The target was a Staphylococcus transcriptional regulator of the SarA/Rot family.

Target sequence: MNHTEKKIISELKKRHNLKLNDILFLHHLKTTDSRRISLHKVKQSIDFSLMEIHKSLTALTENGIIGKERSTEDERKVFITITDEQEEKMTEVLENFKILIKDTIQS

Starting nanobody, numbered sequentially along the chain: QVQLVESGGGLVQAGGSLRLSCAASGRIFNPDLAGWFRQAPGKEREFVAVVLGPDLFTDYAHSVKGRFTISRDNAKNTVYLQMNSLKPEDTAVYYCAVLRLATGSDGRWYWGQGTQVTVSS

This is the structural model for those sequences.
């Protein structure tokens, strides 16, 4: 298992152009079971630094996997948004990651 | 960077149950894989169970599936293995392990010292 970490990270980059933190961020969003998620609540619940949150939010938004909008009522409030197509992509990414972990640990 | 200490091992009759605990001295971050491995005398260390995040991913060796349950509590820095319906073939030293995958980590496996589980017929 000397190269397990490198294999996981390399495959995430190759397959999805994502880092491991991005997968965990995506999983956190999925567990909220919501299509419009308060960034403020994410900051309070996820075990990420503010810098890590910013990096993953940027990466996932730039990859088109999630969206972001500001509240029309209070522009300081930011929401993460998820369309039907984005939910499908989130699920695909998470399932592919689970398969990758399983193959890497058990091979 | 992370030290792991297993507890909960011991002697138990076939069909019995044990709960193993693994306390971590360093933080176990959500991206880190936590797992249990075991080694019987004269055999190579083998995979038992793994968990990533509280509920993102779990998997088990075929020989323990349905009988063992892995879990983790990141707030307590602890990983558990609930072992039910124990068989003599489960006799081994059980090792807790963590693979550091968090951003900025060294990407290495960290191992505990092991705890003996002995299942008598």
């Amino acid at each position: 298992m000397n190269h397990t970490e490198k294999k996981i990270i390399s495959e995430l980059k190759k397959r999805h152009n994502l880092k491991l933190n991005d997968i965990l961020f995506l999983h956190h969003l999925k567990t909220t079971d919501s299509r419009r998620i308060s960034l403020h609540k994410v900051k309070q619940s996820i075990d990420f630094s503010l810098m890590e949150i910013h990096k993953s939010l940027t990466a996932l938004t730039e990859n088109g996997i999630i969206g972001k909008e500001r509240s029309t009522e209070d522009e300081r409030k930011v929401f993460i948004t998820i369309t039907d197509e984005q939910e499908e992509k989130m699920t695909e990414v998470l399932e592919n990651f689970k398969i990758l972990i399983k193959d890497t640990i058990q091979s | 960077q992370v030290q792991l200490v297993e507890s909960g091992g011991g002697l138990v009759q076939a069909g019995g149950s044990l709960r193993l605990s693994c306390a971590a001295s360093g933080r176990i971050f959500n991206p880190d894989l936590a797992g249990w491995f075991r080694q019987a005398p004269g055999k190579e260390r083998e995979f038992v169970a793994v968990v990533l995040g509280p509920d993102l991913f779990t998997d088990y060796a075929h020989s323990v599936k349905g009988r063992f349950t892995i879990s983790r509590d990141n707030a307590k820095n602890t990983v558990y293995l609930q072992m039910n319906s124990l068989k003599p073939e489960d006799t081994a030293v059980y090792y807790c392990a963590v693979l550091r995958l968090a951003t900025g980590s060294d990407g290495r496996w960290y191992w505990g010292q092991g705890t003996q589980v002995t299942v008598s017929s």

All structures and binding outcomes here were predicted by computation, and none was checked by experiment.

In the starting binder, p.Asn30Arg/p.Phe57Leu was predicted to boost binding. Asn30 in CDR1 had only grazed the target's Leu24 and Asp47. The longer, positive arginine formed a salt bridge with target Glu52, hydrogen-bonded to the Asp47 backbone and packed against Phe48. In CDR2, Leu57 kept the phenylalanine's contacts with target Lys98 and Ile101 and added Lys102. Either replacement could have helped, and the pair became the current lead.

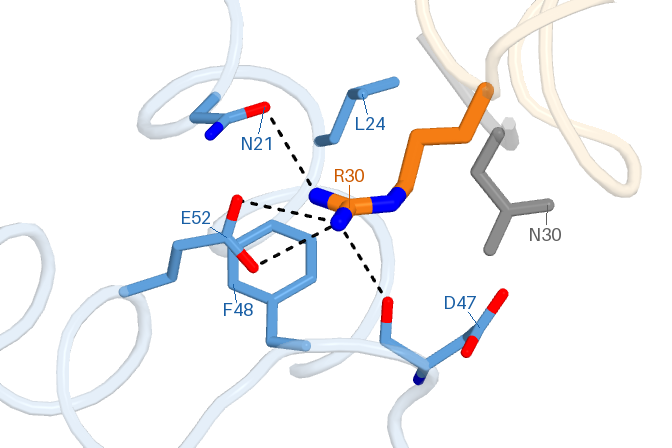
Binder p.Asn30Arg near target Asp47, Phe48 and Glu52, with the old side chain gray, the new one orange and target residues blue. Each close-up shows one of several predicted models, with close polar atoms joined by dashes; the text goes by what most predictions agree on, which may be fewer bonds.

With p.Arg30Asp/p.Leu57Tyr, binding was expected to be poorer. The candidate had no reliable modelled pose, so its new contacts were unknown. Aspartate reversed the charge facing target Glu52, while tyrosine put a large, polar-tipped ring where leucine had fitted against target Lys98, Ile101 and Lys102. The two effects could not be separated, and the current lead stayed.

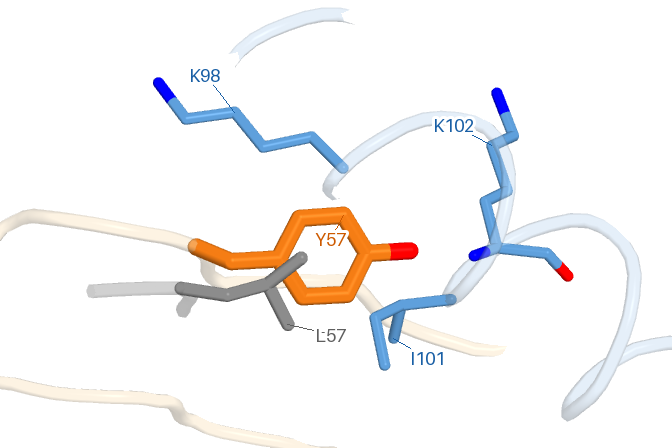
Binder p.Leu57Tyr beside target Lys98, Ile101 and Lys102.

Engineered into the current lead, p.Asp59Gly/p.Leu99Phe greatly loosened predicted binding. Asp59 in CDR2 had rested against target Lys102, and Leu99 in CDR3 against target Thr4. No dependable pose emerged. Glycine removed an acidic side chain from beside a lysine, and the rigid phenylalanine ring may have fitted poorly in the space leucine had occupied.

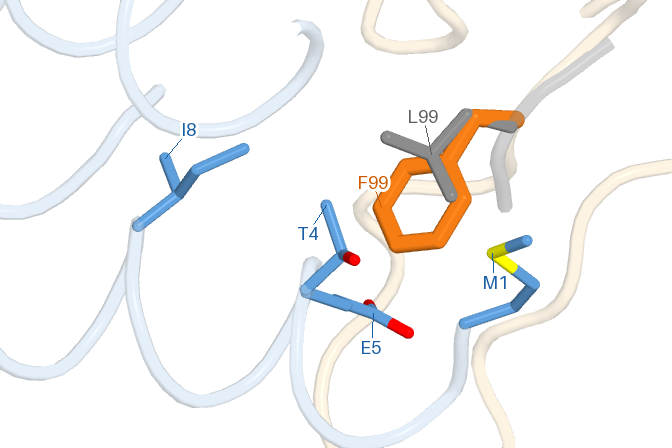
Binder p.Leu99Phe with target Met1, Thr4, Glu5 and Ile8.

Following p.Asp55Arg/p.Arg100Glu, the modelled complex showed severely impaired binding. Binder Asp55 had only brushed target His27, and binder Arg100 target Glu5. Such light contacts did little to explain so large a loss, and the candidate's placement was uncertain. Both replacements reversed a charge, however, and a glutamate near Glu5 may have been repelled.

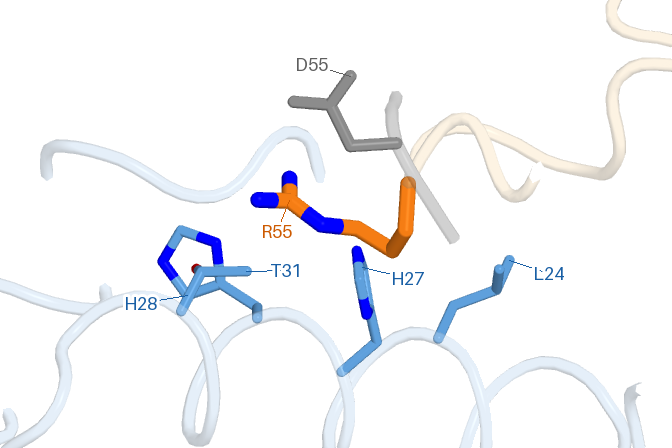
Binder p.Asp55Arg, overlaid on the earlier pose, near target Leu24, His27 and His28.

Modelling suggested that p.Arg30Ile/p.Gly104Gln hindered recognition of the target. Isoleucine could not reproduce the arginine's polar bonds to target Asp47 and Glu52. Gly104 in CDR3 had made no lasting contact, but glycine permits backbone turns that other residues resist, so glutamine may have altered the loop. Without a trustworthy pose, neither explanation could be confirmed.

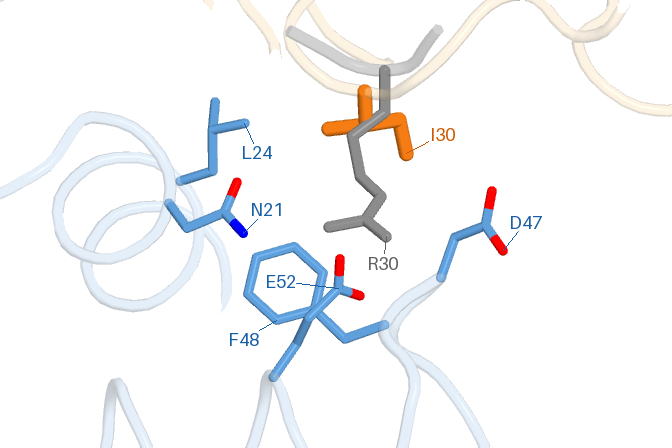
Binder p.Arg30Ile near target Asp47, Phe48 and Glu52.

Owing to p.Arg30Asn/p.Asp55Ser, the predicted complex weakened, and no clear pose was found. This candidate restored the binder's original Asn30, which had made only glancing contact in the starting design. It also replaced the acid near target His27 with a smaller, neutral serine. The cost could have come from either loop, and Arg30 and Asp55 stayed in the current lead.

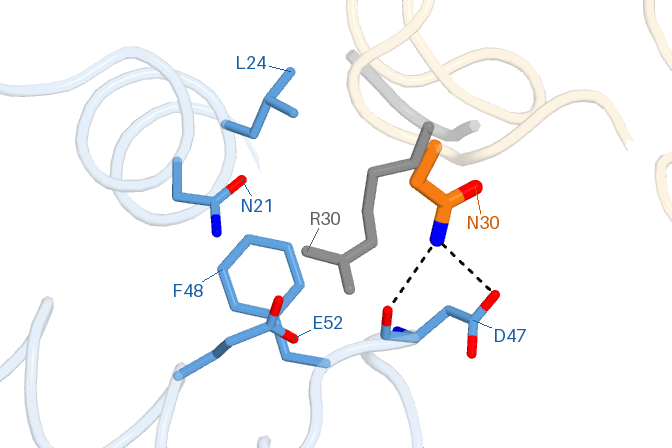
Binder p.Arg30Asn with target Leu24, Asp47, Phe48 and Glu52.

In this binder, p.Val50Ser/p.Asp106Ser reduced computed binding. Val50 in CDR2 had packed against target Ile105, whereas Asp106 in CDR3 had scarcely reached target Asn2. The candidate could not be placed reliably. One plausible cost was setting a polar hydroxyl against the isoleucine, although the loss of charge in CDR3 may also have mattered.

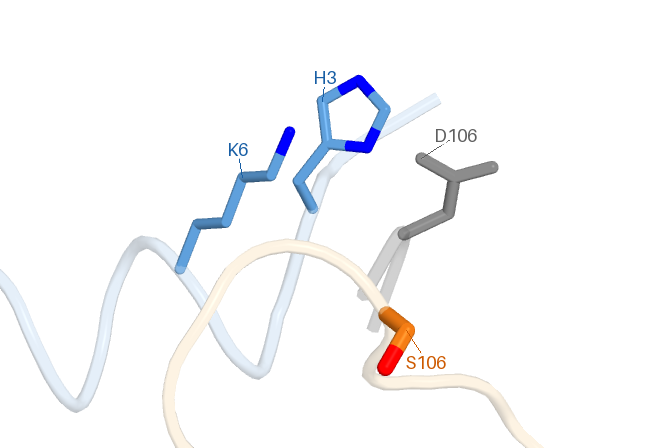
Binder p.Asp106Ser, overlaid on the earlier pose, near target His3 and Lys6.

With p.Pro54Leu/p.Asp106Arg, binding was likely to be poorer, and the pose was unresolved. Binder Pro54 had no persistent target contact and binder Asp106 only a marginal one, so contacts did not explain the result. Removing proline may have relaxed the CDR2 turn, or arginine may have been unwelcome near target Lys6.

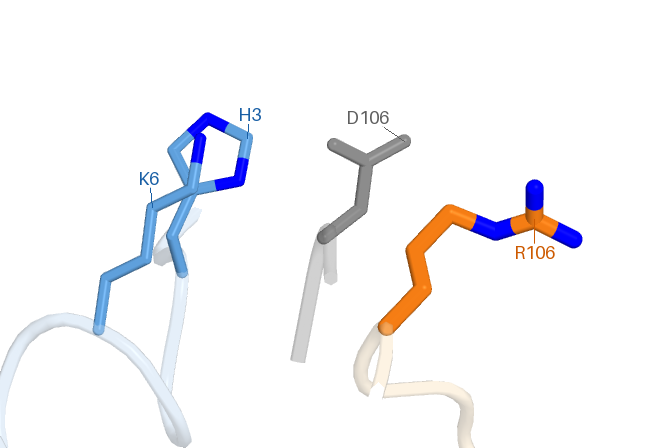
Binder p.Asp106Arg, overlaid on the earlier pose, beside target His3 and Lys6.

Introduced into the current lead, p.Asp59Tyr/p.Gly107Tyr loosened predicted binding and left no convincing pose. Binder Asp59 again gave up its charge beside target Lys102. Gly107 in CDR3 had skimmed target His3, Thr4 and Glu5, and a backbone lying that close may have left too little room for an aromatic ring.

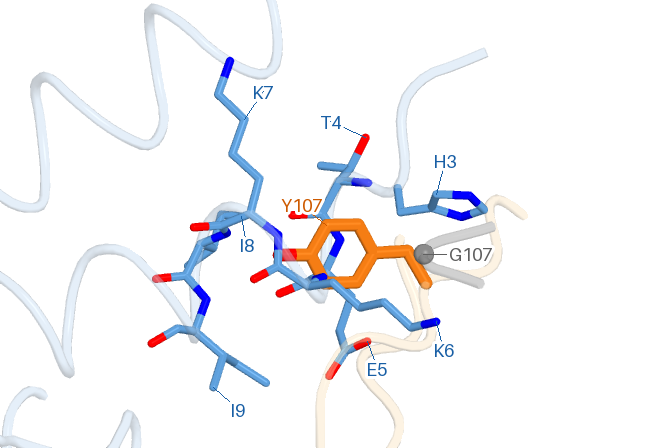
Binder p.Gly107Tyr, overlaid on the earlier pose, near target His3, Thr4 and Glu5.

Following p.Leu52Pro/p.Leu57Thr, the complex showed heavily impaired binding in the prediction. These CDR2 leucines had covered one face of a target helix, with Leu52 on Phe97 and Leu57 on Lys98, Ile101 and Lys102. No credible pose remained. Both replacements offered less nonpolar surface, which probably undermined this packing, and proline may also have distorted the backbone.

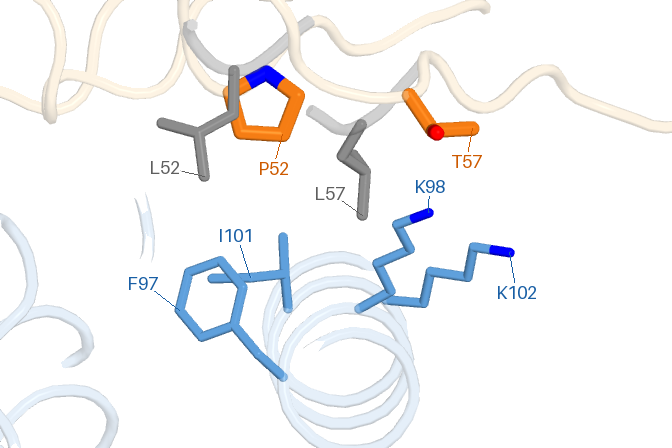
Binder p.Leu52Pro/p.Leu57Thr, overlaid on the earlier pose, with target Phe97, Lys98, Ile101 and Lys102.

The model suggested that p.Pro54Val/p.Leu99Glu strongly hindered recognition, and it settled on no pose. Binder Pro54 had no stable contact to lose, though it may have shaped its loop. Glutamate at binder position 99 replaced the leucine on target Thr4 and brought negative charge near Glu5. Both candidates that changed Leu99 had fared very badly, hinting that its shape and nonpolar character mattered, although each carried a second replacement.

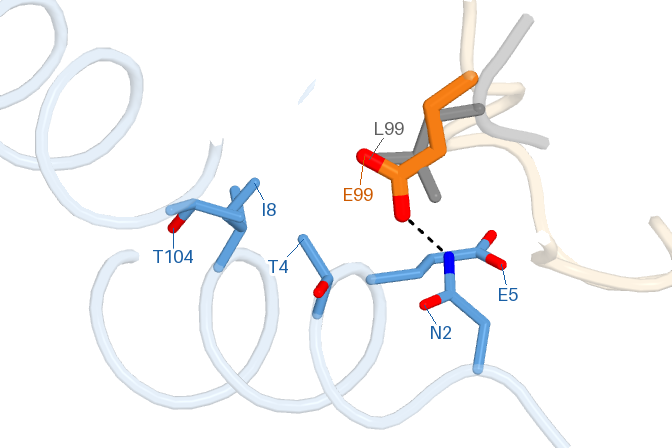
Binder p.Leu99Glu near target Thr4, Glu5 and Ile8.

Owing to p.Arg30Asp/p.Pro31Ser, the modelled complex strengthened. The contacts did not explain why. Binder Asp30 lost the arginine's interactions with target Asp47, Phe48 and Glu52 and made no lasting ones of its own. Binder Pro31 had packed on target Leu20, while Ser31 only brushed Leu20 and Leu24. Removing proline may have let CDR1 settle differently. Arg30 was evidently dispensable in this setting, so the earlier losses involving it may have owed more to the accompanying replacements, or to the presence of Pro31. This candidate became the current lead, carrying Asp30, Ser31 and Leu57.

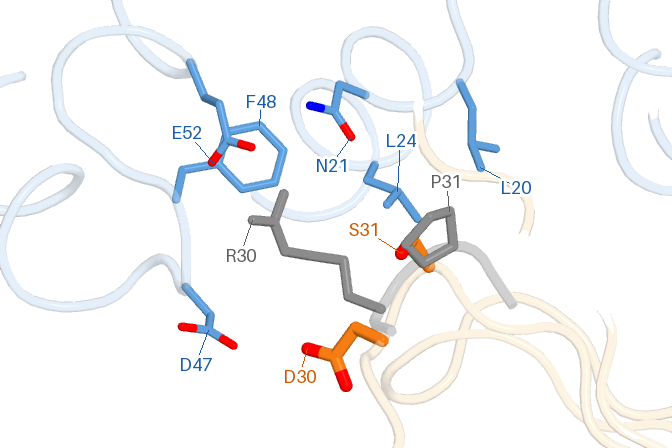
Binder p.Arg30Asp/p.Pro31Ser with target Leu20, Leu24, Asp47, Phe48 and Glu52.

In this new lead, p.Arg27Ile/p.Leu56Val sharply reduced predicted binding. Arg27 in CDR1 had formed a salt bridge with target Asp47, which isoleucine could not make. Leu56 in CDR2 had packed against target His27 and Phe97, and the shorter valine may have failed to span them. With the pose undetermined, the loss could not be assigned to either replacement alone.

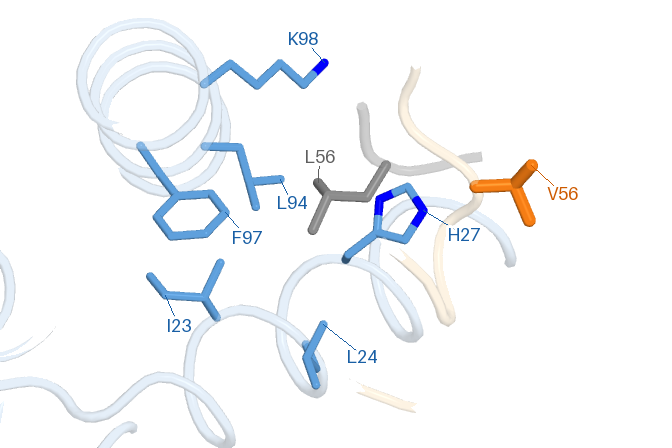
Binder p.Leu56Val, overlaid on the earlier pose, near target Leu24, His27 and Phe97.

With p.Leu52Lys/p.Asp59Glu, binding was expected to be much poorer, and no reliable pose was obtained. Lysine put a charge where binder Leu52 had met the ring of target Phe97, probably a costly exchange. Glutamate at binder position 59 kept the acid beside target Lys102 but lengthened it. Preserving that charge was therefore not enough to save this candidate, though glutamate itself may have been harmless.

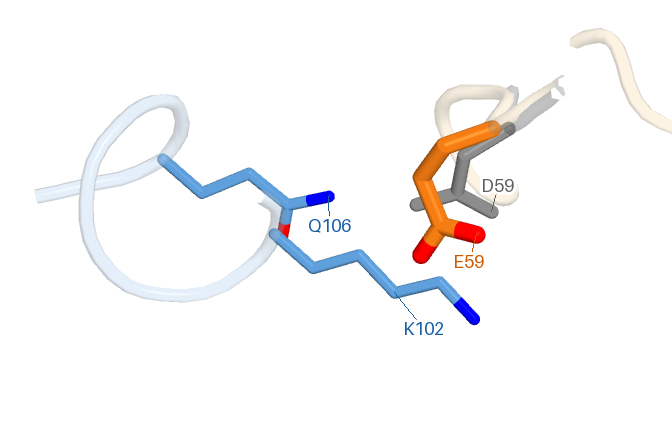
Binder p.Asp59Glu, overlaid on the earlier pose, beside target Lys102 and Gln106.

Built into the current lead, p.Leu33Glu/p.Leu56Trp markedly loosened computed binding, leaving the pose in doubt. Leu33 in CDR1 had packed against target Ile101 and Ile105, a nonpolar surface with nothing to offset a glutamate's charge. Tryptophan may have been too bulky for the binder Leu56 site at target His27 and Phe97. Together with the valine result, this suggested a preference for leucine's size, though neither replacement was tested alone.

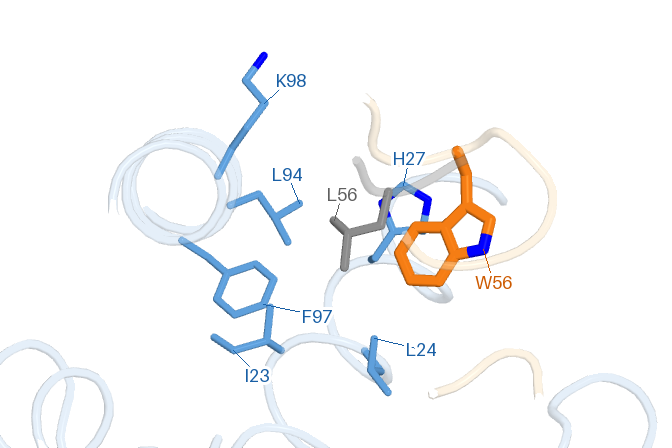
Binder p.Leu56Trp among target Ile23, Leu24, His27 and Phe97.

Following p.Arg100Pro/p.Thr103Asp, the complex showed improved predicted binding. Thr103 in CDR3 had made no sustained contact, whereas Asp103 packed against target Lys19 and formed a salt bridge with it. Binder Pro100 only grazed target Glu5, as the arginine had, but may have stiffened the loop. Elsewhere, binder Trp109 gained contact with target Ile105, while binder Phe37 and Val50 lost theirs. The new charge pair was the most visible explanation, though its effect was not isolated. Both replacements were carried forward.

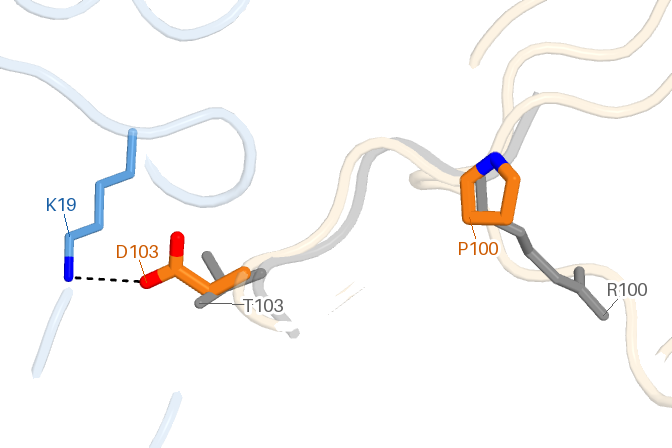
Binder p.Arg100Pro/p.Thr103Asp with target Lys19.

That candidate was the best overall, differing from the start by p.Asn30Asp/p.Pro31Ser/p.Phe57Leu/p.Arg100Pro/p.Thr103Asp. Its predicted binding was far better than that of the starting nanobody, although confidence in the modelled interface was only moderate.

Final sequence: QVQLVESGGGLVQAGGSLRLSCAASGRIFDSDLAGWFRQAPGKEREFVAVVLGPDLLTDYAHSVKGRFTISRDNAKNTVYLQMNSLKPEDTAVYYCAVLPLADGSDGRWYWGQGTQVTVSS

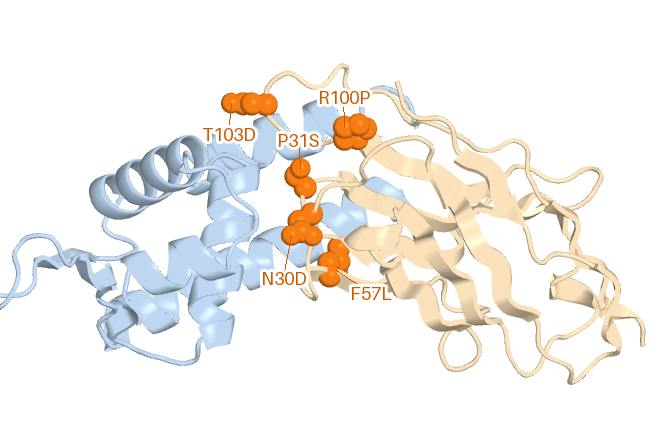
The whole final complex, with the target pale blue, the binder pale orange and side chains that differ from the start as orange spheres.

Overall, the predictions favored nonpolar coverage of the target helix running from Phe97 to Gln106. Binder Leu52 and Leu56 met Phe97, binder Leu57 lay across Lys98, Ile101 and Lys102, and binder Leu33, Phe47 and Trp109 gathered on Ile105. Near the target's N-terminus, binder Leu99 packed on Thr4 and Glu5, binder Leu101 on Glu5 and Leu20, and binder Phe37, Trp109 and Trp111 on Met1.

Around this packing, the predictions favored well-placed polar partners: binder Arg27 for target Asp47, binder Asp103 for target Lys19, and binder Asp59 against target Lys102 with a hydrogen bond to Gln106. Binder Pro54 and Asp55 also made backbone hydrogen bonds to target His27 in the final model. Binder position 30 needed no salt bridge when paired with Ser31, and Asp30 was tolerated despite lying near the like charge of target Asp47.

The predictions disfavored candidates that put charge at binder positions 33, 52 or 99, exchanged the leucines at 52, 56, 57 or 99 for smaller or bulkier residues, or replaced Pro54, Asp55, Asp59 or Asp106. Because every replacement was tested as part of a pair, these preferences remained inferences for any single position.